# Variants of a minibinder against bacterial riboflavin synthase

Target, bacterial riboflavin synthase: MFTGLVESTGTITQIENLGEQARYTVQLPFYAELALGDSVATNGCCLTVASLDQDTASFDILSQTLKVTSLGHLKVGSLVNLERALRPSDRLGGHFVQGHVDGTGEILDLSEHGQDHRFEVSLPESIYKYCIGKGSLAVDGISLTIAELTDNSAVFWITPHTFEHTNLADKKLGDPVNLEADLLAKYTEKLLSSKA

Starting binder: GKGLSKRQQRRATRKADRFAERKVEEMRGELSERELRELERKLKKFMRLIIRNRGGKMSKKDSEDLAEVMNEMREHFELMEEALDFLRKI

A model of the two together, with the target as the first chain:
């Protein structure tokens, strides 16, 4: 379980195709605190530490996961958002994020407006139905508040801190991003759509 | 399909209110009297918004109210999950 409060970014240093899986190696600042089997969200996708070497951790990722998430578009040098799994005593700063990507969207806008960035992401229908104005959405593992919903997209206002401390500074228009709808919103929508 | 009848909503609201009162009372040793009253009010609002809008389409105002109360109660995720489980059964 995660919060969508990105702890740091990391850099992809190696991608090794293993057939049904690929091994992604990430240079990350908290390498000394990781153990084999630890869960780390990488752009909002929960991955398990398969190996540790010096200042890197490696993750084995299923071919299907690469096909249905933005992880399959990463290259050596790519910047990724990282968050370690919640400990029982941790405070919840964002919202509950499972690290189970529901789908992807595309960046439609990421332009400067004063000190902030206007960030707009397309939403597939399967995710749009869970989105509520002023509600939460995890985008590449970042817990964001929806400022505006259009017919097929969500707009967020990104602070300078968030822009500088996440992979957003490395993103371009058209780039895919992982999307995870709020777990409570999913449960609530199911109840709202059900008949008594 | 369409939402609950007014009769169904009133019945469900009475059950939801009793649920909220019981669950919040169970937390008396953990929270101050003021905190208990605020949590109870928020939990009732959360459940009532769902009951009022079940089976129908939410107005923009109700949607924003729901998002707000969910944000205000995010530290009580397990309590909200229990409330949703309860509502699913009634």
């Amino acid at each position: 379980m995660f919060t969508g409060l990105v702890e740091s970014t990391g850099t992809i240093t190696q991608i090794e195709n293993l057939g049904e899986q690929a091994r992604y190696t990430v240079q990350l600042p908290f390498y000394a605190e990781l153990a084999l089997g630890d869960s780390v969200a990488t752009n909002g996708c929960c991955l398990t530490v398969a190996s540790l070497d010096q200042d890197t951790a490696s993750f084995d990722i299923l071919s299907q996961t690469l096909k249905v998430t933005s992880l399959g578009h990463l290259k050596v040098g790519s910047l990724v958002n990282l968050e370690r799994a919640l400990r029982p005593s941790d405070r919840l700063g964002g919202h509950f994020v499972q690290g189970h990507v529901d789908g992807t969207g595309e960046i439609l806008d990421l332009s400067e407006h004063g000190q902030d960035h206007r960030f707009e992401v397309s939403l597939p229908e399967s995710i749009y139905k869970y989105c509520i104005g002023k509600g939460s959405l995890a985008v590449d593992g970042i817990s964001l508040t929806i400022a505006e919903l259009t017919d097929n997209s969500a707009v967020f206002w990104i602070t300078p801190h968030t822009f500088e401390h996440t992979n957003l500074a490395d993103k371009k228009l058209g780039d895919p991003v992982n999307l995870e709808a709020d777990l409570l919103a999913k449960y609530t929508e199911k109840l709202l759509s059900s008949k008594a | 399909g369409k939402g609950l009848s007014k009769r169904q909503q009133r019945r469900a609201t009475r059950k939801a209110d009793r649920f909220a009162e019981r669950k919040v009372e169970e937390m008396r040793g953990e929270l101050s009297e003021r905190e208990l009253r605020e949590l109870e009010r928020k939990l009732k609002k959360f459940m009532r918004l769902i009951i009022r809008n079940r089976g129908g389409k939410m107005s923009k105002k109700d949607s924003e109210d729901l998002a707000e109360v969910m944000n205000e109660m995010r530290e009580h995720f397990e309590l909200m999950e229990e409330a949703l489980d309860f509502l699913r059964k009634i």

Every structure and binding outcome described here was predicted by computation, and none was measured.

1. The substitution A67->L was made in helix 3 of the binder, and predicted binding declined sharply. The alanine had rested against the target's I132 and K134, whereas with leucine the binder could not be placed reliably at all. The larger, branched side chain probably lacked room there. The starting design was kept.

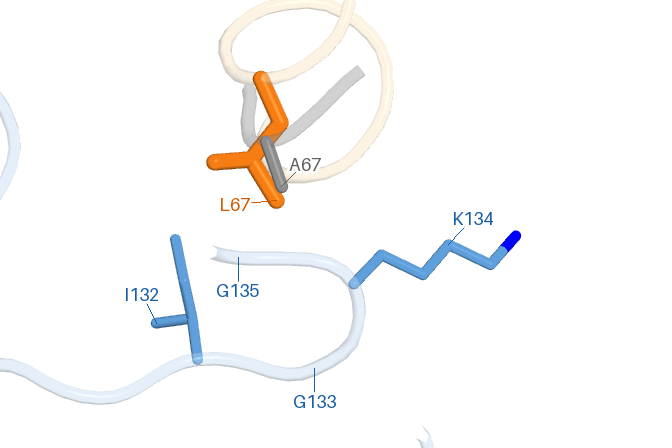
A67->L beside target I132, G133, K134 and G135, with the old side chain in gray, the new one in orange and target residues in blue. Throughout, dashed lines are the polar contacts of just the one model drawn; the text goes by what most predictions agree on, which may be fewer bonds.

2. The E81->F variant, altered in helix 4, was compared with the starting design, and its predicted binding was judged better. The glutamate had leaned only on the target's Y187. Phenylalanine kept that contact and also reached L183 and L184, while the binder's F77 let go of L183. In this background, an aromatic ring may have suited the hydrophobic patch better than a carboxylate did. F81 was carried forward.

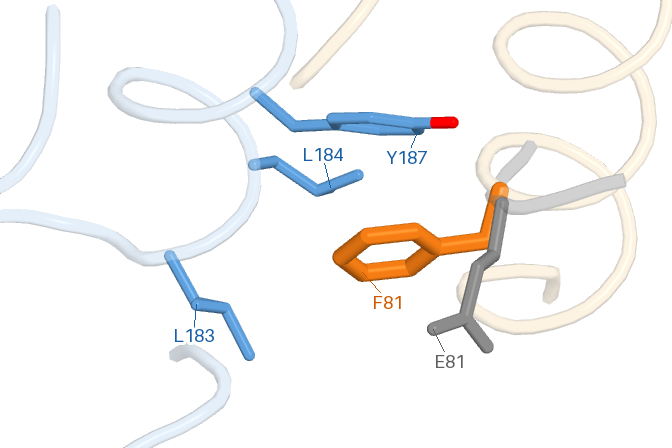
E81->F with target L183, L184 and Y187.

3. The E64->W/R88->F variant seemed, as modelled, to bind less strongly than the best design so far. In helix 3, tryptophan lay against the target's K134 as glutamate had, but offered no complementary charge. In helix 4, R88 had only grazed the target's Y187 and L191, while phenylalanine packed against both and against K190. The lost charge may have outweighed the added packing, although the two effects could not be separated. Neither substitution was kept.

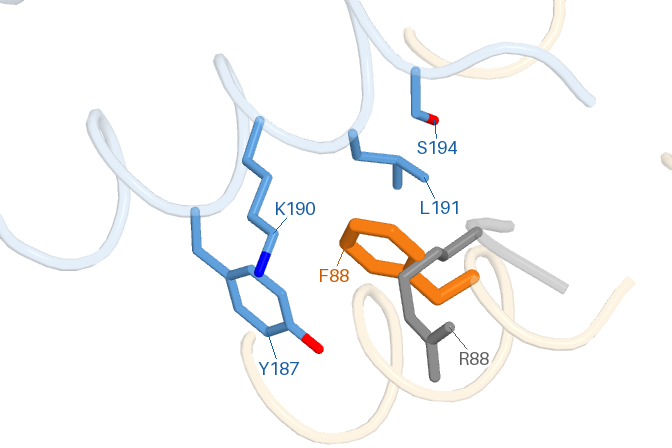
R88->F with target Y187, K190, L191 and S194.

4. With R54->A/R88->A, predicted affinity sank below that of the best design so far. R54, in a binder loop, had lain along the target's L191, and the alanine touched K195 instead. A88 traded the arginine's glancing contacts for a backbone hydrogen bond to the same lysine. Taking the long aliphatic stem of R54 off L191 was one plausible cost, and the pair was dropped.

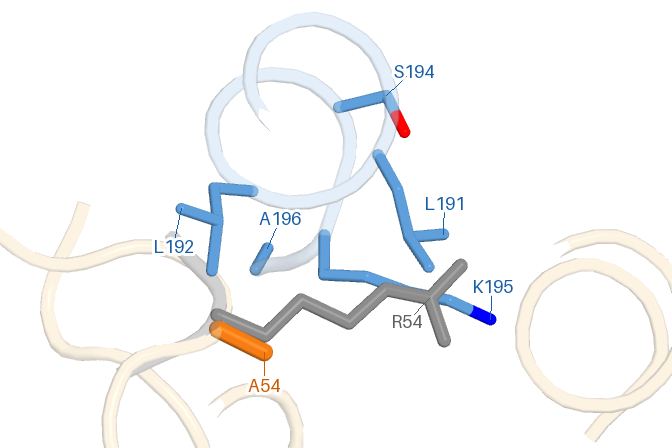
R54->A with target L191, L192, S194, K195 and A196.

5. The binder was given E64->K/F81->Y, and the computed outcome was a large decline in binding. K64 made no lasting contact where glutamate had met the target's K134, as might be expected of like charges. The binder's A67 also lost K134, and N71 lost its hydrogen bond to that residue's backbone. Y81 retained the phenylalanine's packing and added a hydrogen bond to the backbone of target L184. The contacts thus cast more suspicion on the lysine, without isolating it. Both substitutions were discarded.

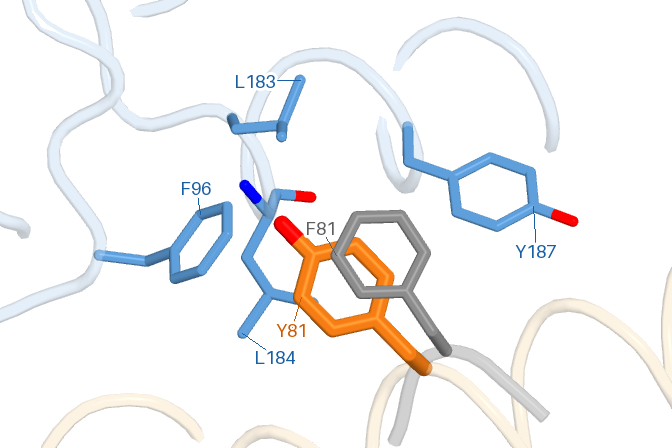
F81->Y with target F96, L183, L184 and Y187.

6. Set against the best design so far, the S63->W variant was predicted to bind worse. This helix 3 serine had just brushed the target's I132. Tryptophan packed against I132 and L192, and the binder's E68 gained a salt bridge to the target's K134. These added contacts did not explain the decline. S63 stayed.

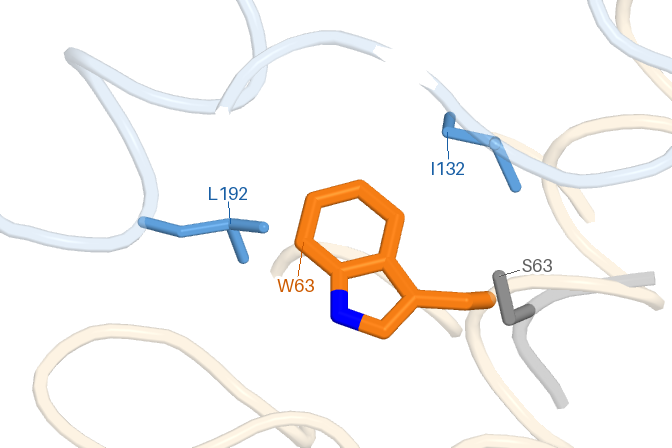
S63->W with target I132 and L192.

7. The G56->K/R88->E variant appeared in the prediction to bind more strongly than the best design so far. Loop position 56 only skimmed the target's L192, whether glycine or lysine. E88, however, hydrogen-bonded to the target's Y187 and packed against L191, both of which arginine had hardly reached. An acidic side chain may also have been more comfortable near the target's K190, though K56 could have contributed too. Both substitutions were carried forward.

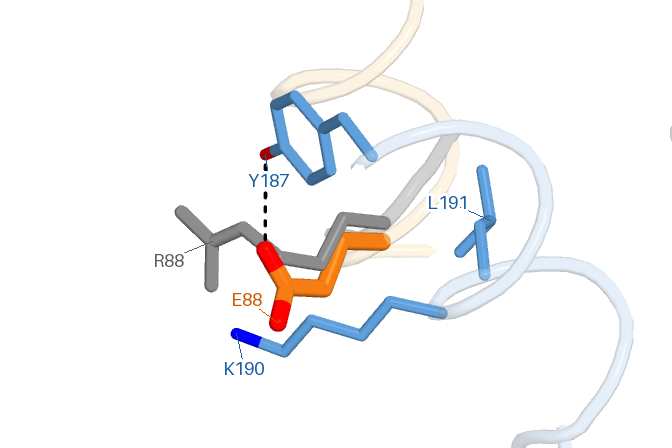
R88->E with target Y187, K190 and L191.

8. With A67->G, the expected affinity rose above that of the best design so far. Alanine had pressed on the target's I132 and K134, while glycine only lightly touched the stretch from I132 to G135. Its neighbours in the binder gained contacts: E64 with G133, E68 with K134, and M70 with I132. Glycine usually destabilises a helix, but losing the methyl group probably let helix 3 settle closer to the target. G67 joined K56, F81 and E88.

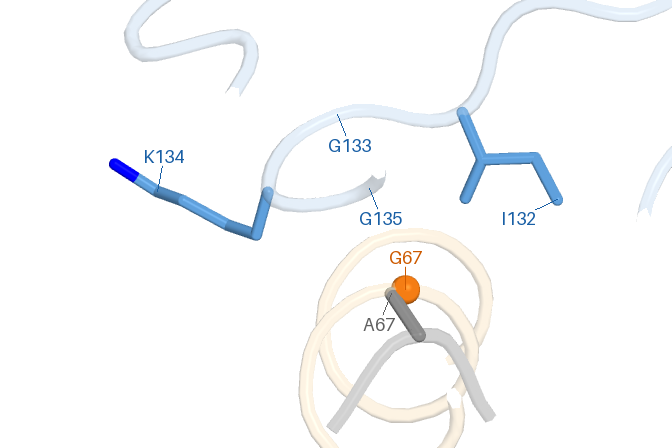
A67->G with target I132, G133, K134 and G135.

9. The substitution E64->S was introduced, and modelled binding declined. Glutamate had packed against the target's G133 and K134, which serine could scarcely reach. This single change suggested that the length of E64, its negative charge, or both were useful beside the lysine. E64 was retained.

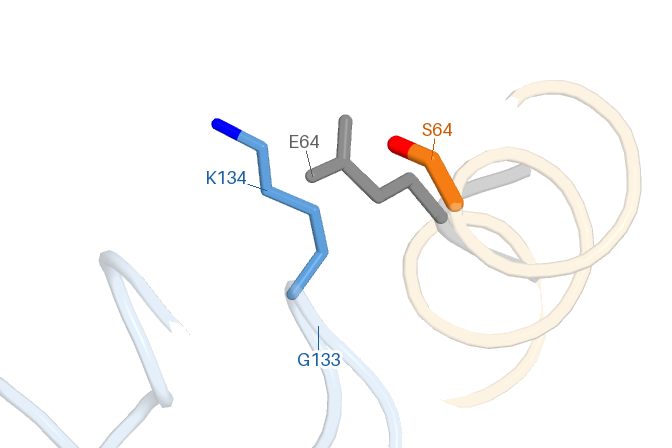
E64->S with target G133 and K134.

10. The I50->K variant was weighed against the best design so far, and its predicted binding was far worse. Isoleucine had packed from helix 2 onto the target's T188, and with lysine no dependable binding arrangement emerged. A flexible, charged side chain was presumably a poor replacement at this hydrophobic contact, so I50 remained.

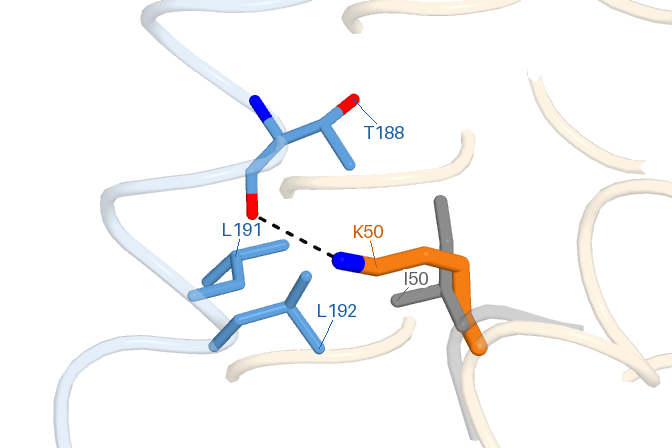
I50->K with target T188, L191 and L192.

11. As modelled, the G67->F/R74->N variant seemed to bind much less strongly than the best design so far. F67 packed against the target's I132, G135 and A185, but the contacts that the binder's E64, E68 and M70 had gained with glycine disappeared. In the following loop, N74 kept the arginine's hydrogen bond to the backbone of target G94, with its packing shifted from G94 to L92 and H95. Bulk at 67 was the likelier cause, given the leucine result, but N74 could not be cleared. Neither was adopted.

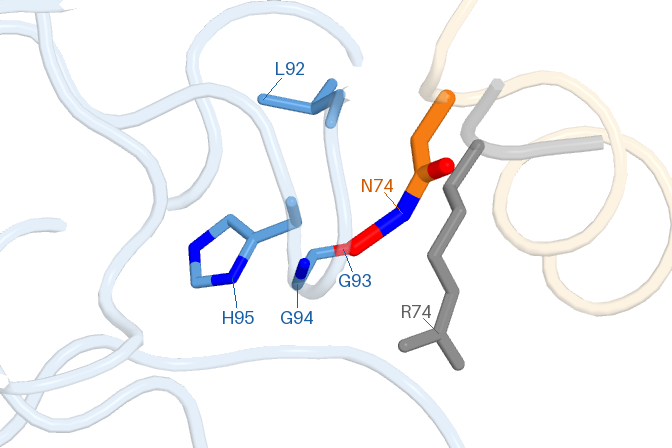
R74->N with target L92, G93, G94 and H95.

12. With F81->E, which restored the starting residue, predicted affinity stayed about level with the best design so far. Packing against the target's L183, L184 and Y187 dwindled to faint contact with the last two, while the binder's D85 gained a hydrogen bond to Y187. That bond may have compensated, and the ring's earlier advantage apparently depended on the rest of the sequence. F81 was left in place.

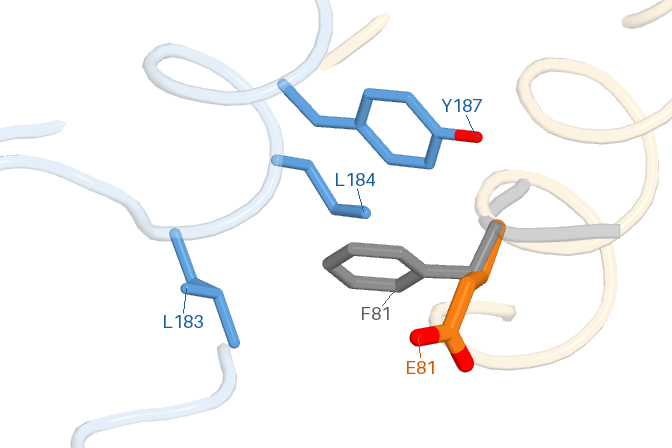
F81->E with target L183, L184 and Y187.

13. The same position received F81->V, and the computed outcome was essentially no change in binding. Valine too only grazed the target's L184 and Y187, and the binder's D85 again hydrogen-bonded to Y187. This supported the idea that the design no longer relied on a large side chain at 81. The best design so far was unchanged.

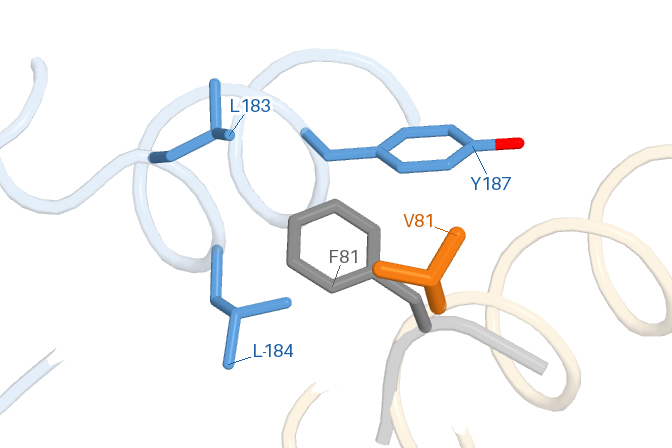
F81->V with target L183, L184 and Y187.

14. The L4->N variant was compared with the best design so far, and its predicted binding was judged equivalent. Leucine, in the binder's N-terminal loop, had touched the target's A196, whereas asparagine found no stable partner. The binder's R54 exchanged a hydrogen bond to target S194 for packing against L192, and D85 bonded to target Y187. The leucine contact was probably minor or readily offset. The substitution was not carried forward.

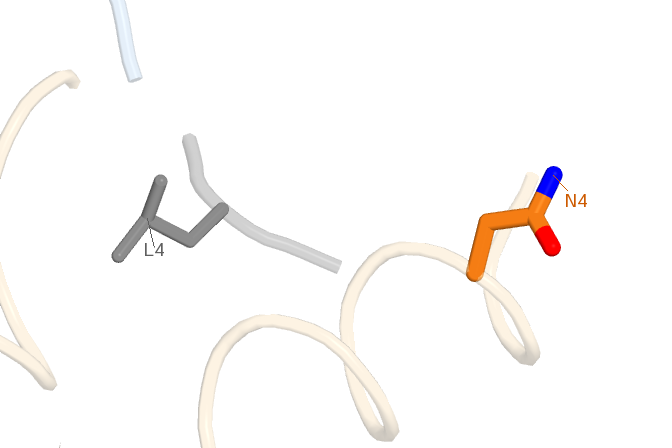
L4->N, with the old binder superimposed on the new pose and no target residue near enough to be drawn.

15. The M80->Y variant appeared, by prediction, to bind less strongly than the best design so far. Both side chains packed from helix 4 against the target's L184. With tyrosine, the binder's I50 gained contact with target L192, but E88 lost a salt bridge it had by then formed with target K190. The rigid ring may have nudged the helix where flexible methionine had fitted. M80 was kept.

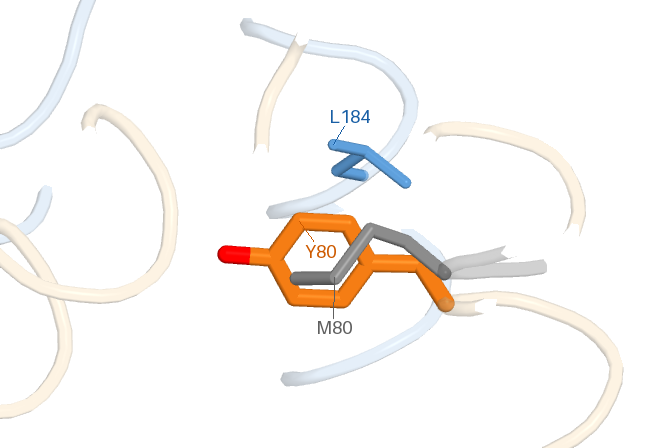
M80->Y with target L184.

The best design overall was variant 8, which carried G56->K/A67->G/E81->F/R88->E and was predicted to bind far better than the start, with a confidently modelled interface.

Final binder: GKGLSKRQQRRATRKADRFAERKVEEMRGELSERELRELERKLKKFMRLIIRNRGKKMSKKDSEDLGEVMNEMREHFELMFEALDFLEKI

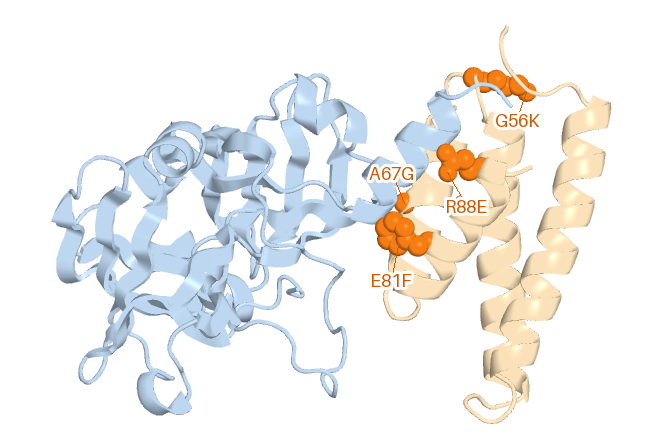
The final complex, with the target in pale blue, the binder in pale orange and the side chains that differ from the start as orange spheres.

The predictions favoured a binder that covered the target's helix from L183 to L192 with hydrophobic side chains, supplied here by I50, M58, M70, F77, M80, F81 and L84. Of those varied, position 50 preferred isoleucine to lysine and position 80 preferred methionine to tyrosine. Phenylalanine at 81 helped early, but valine or glutamate later served about as well. At the edge of this patch, the binder's R54 lay along target L191 and the G55 backbone hydrogen-bonded to that of target L192.

Against the target's I132 to S136, the predictions favoured a close approach by helix 3, with glycine at 67 and hydrogen bonds from N71. They also favoured binder glutamates beside target lysines, E64 at K134 and, less certainly, E88 at K190. The things to avoid were bulk at 67, tryptophan at 63, a positive charge at 50 and the loss of glutamate at 64. Extra contacts from a larger side chain were no guarantee of better predicted binding.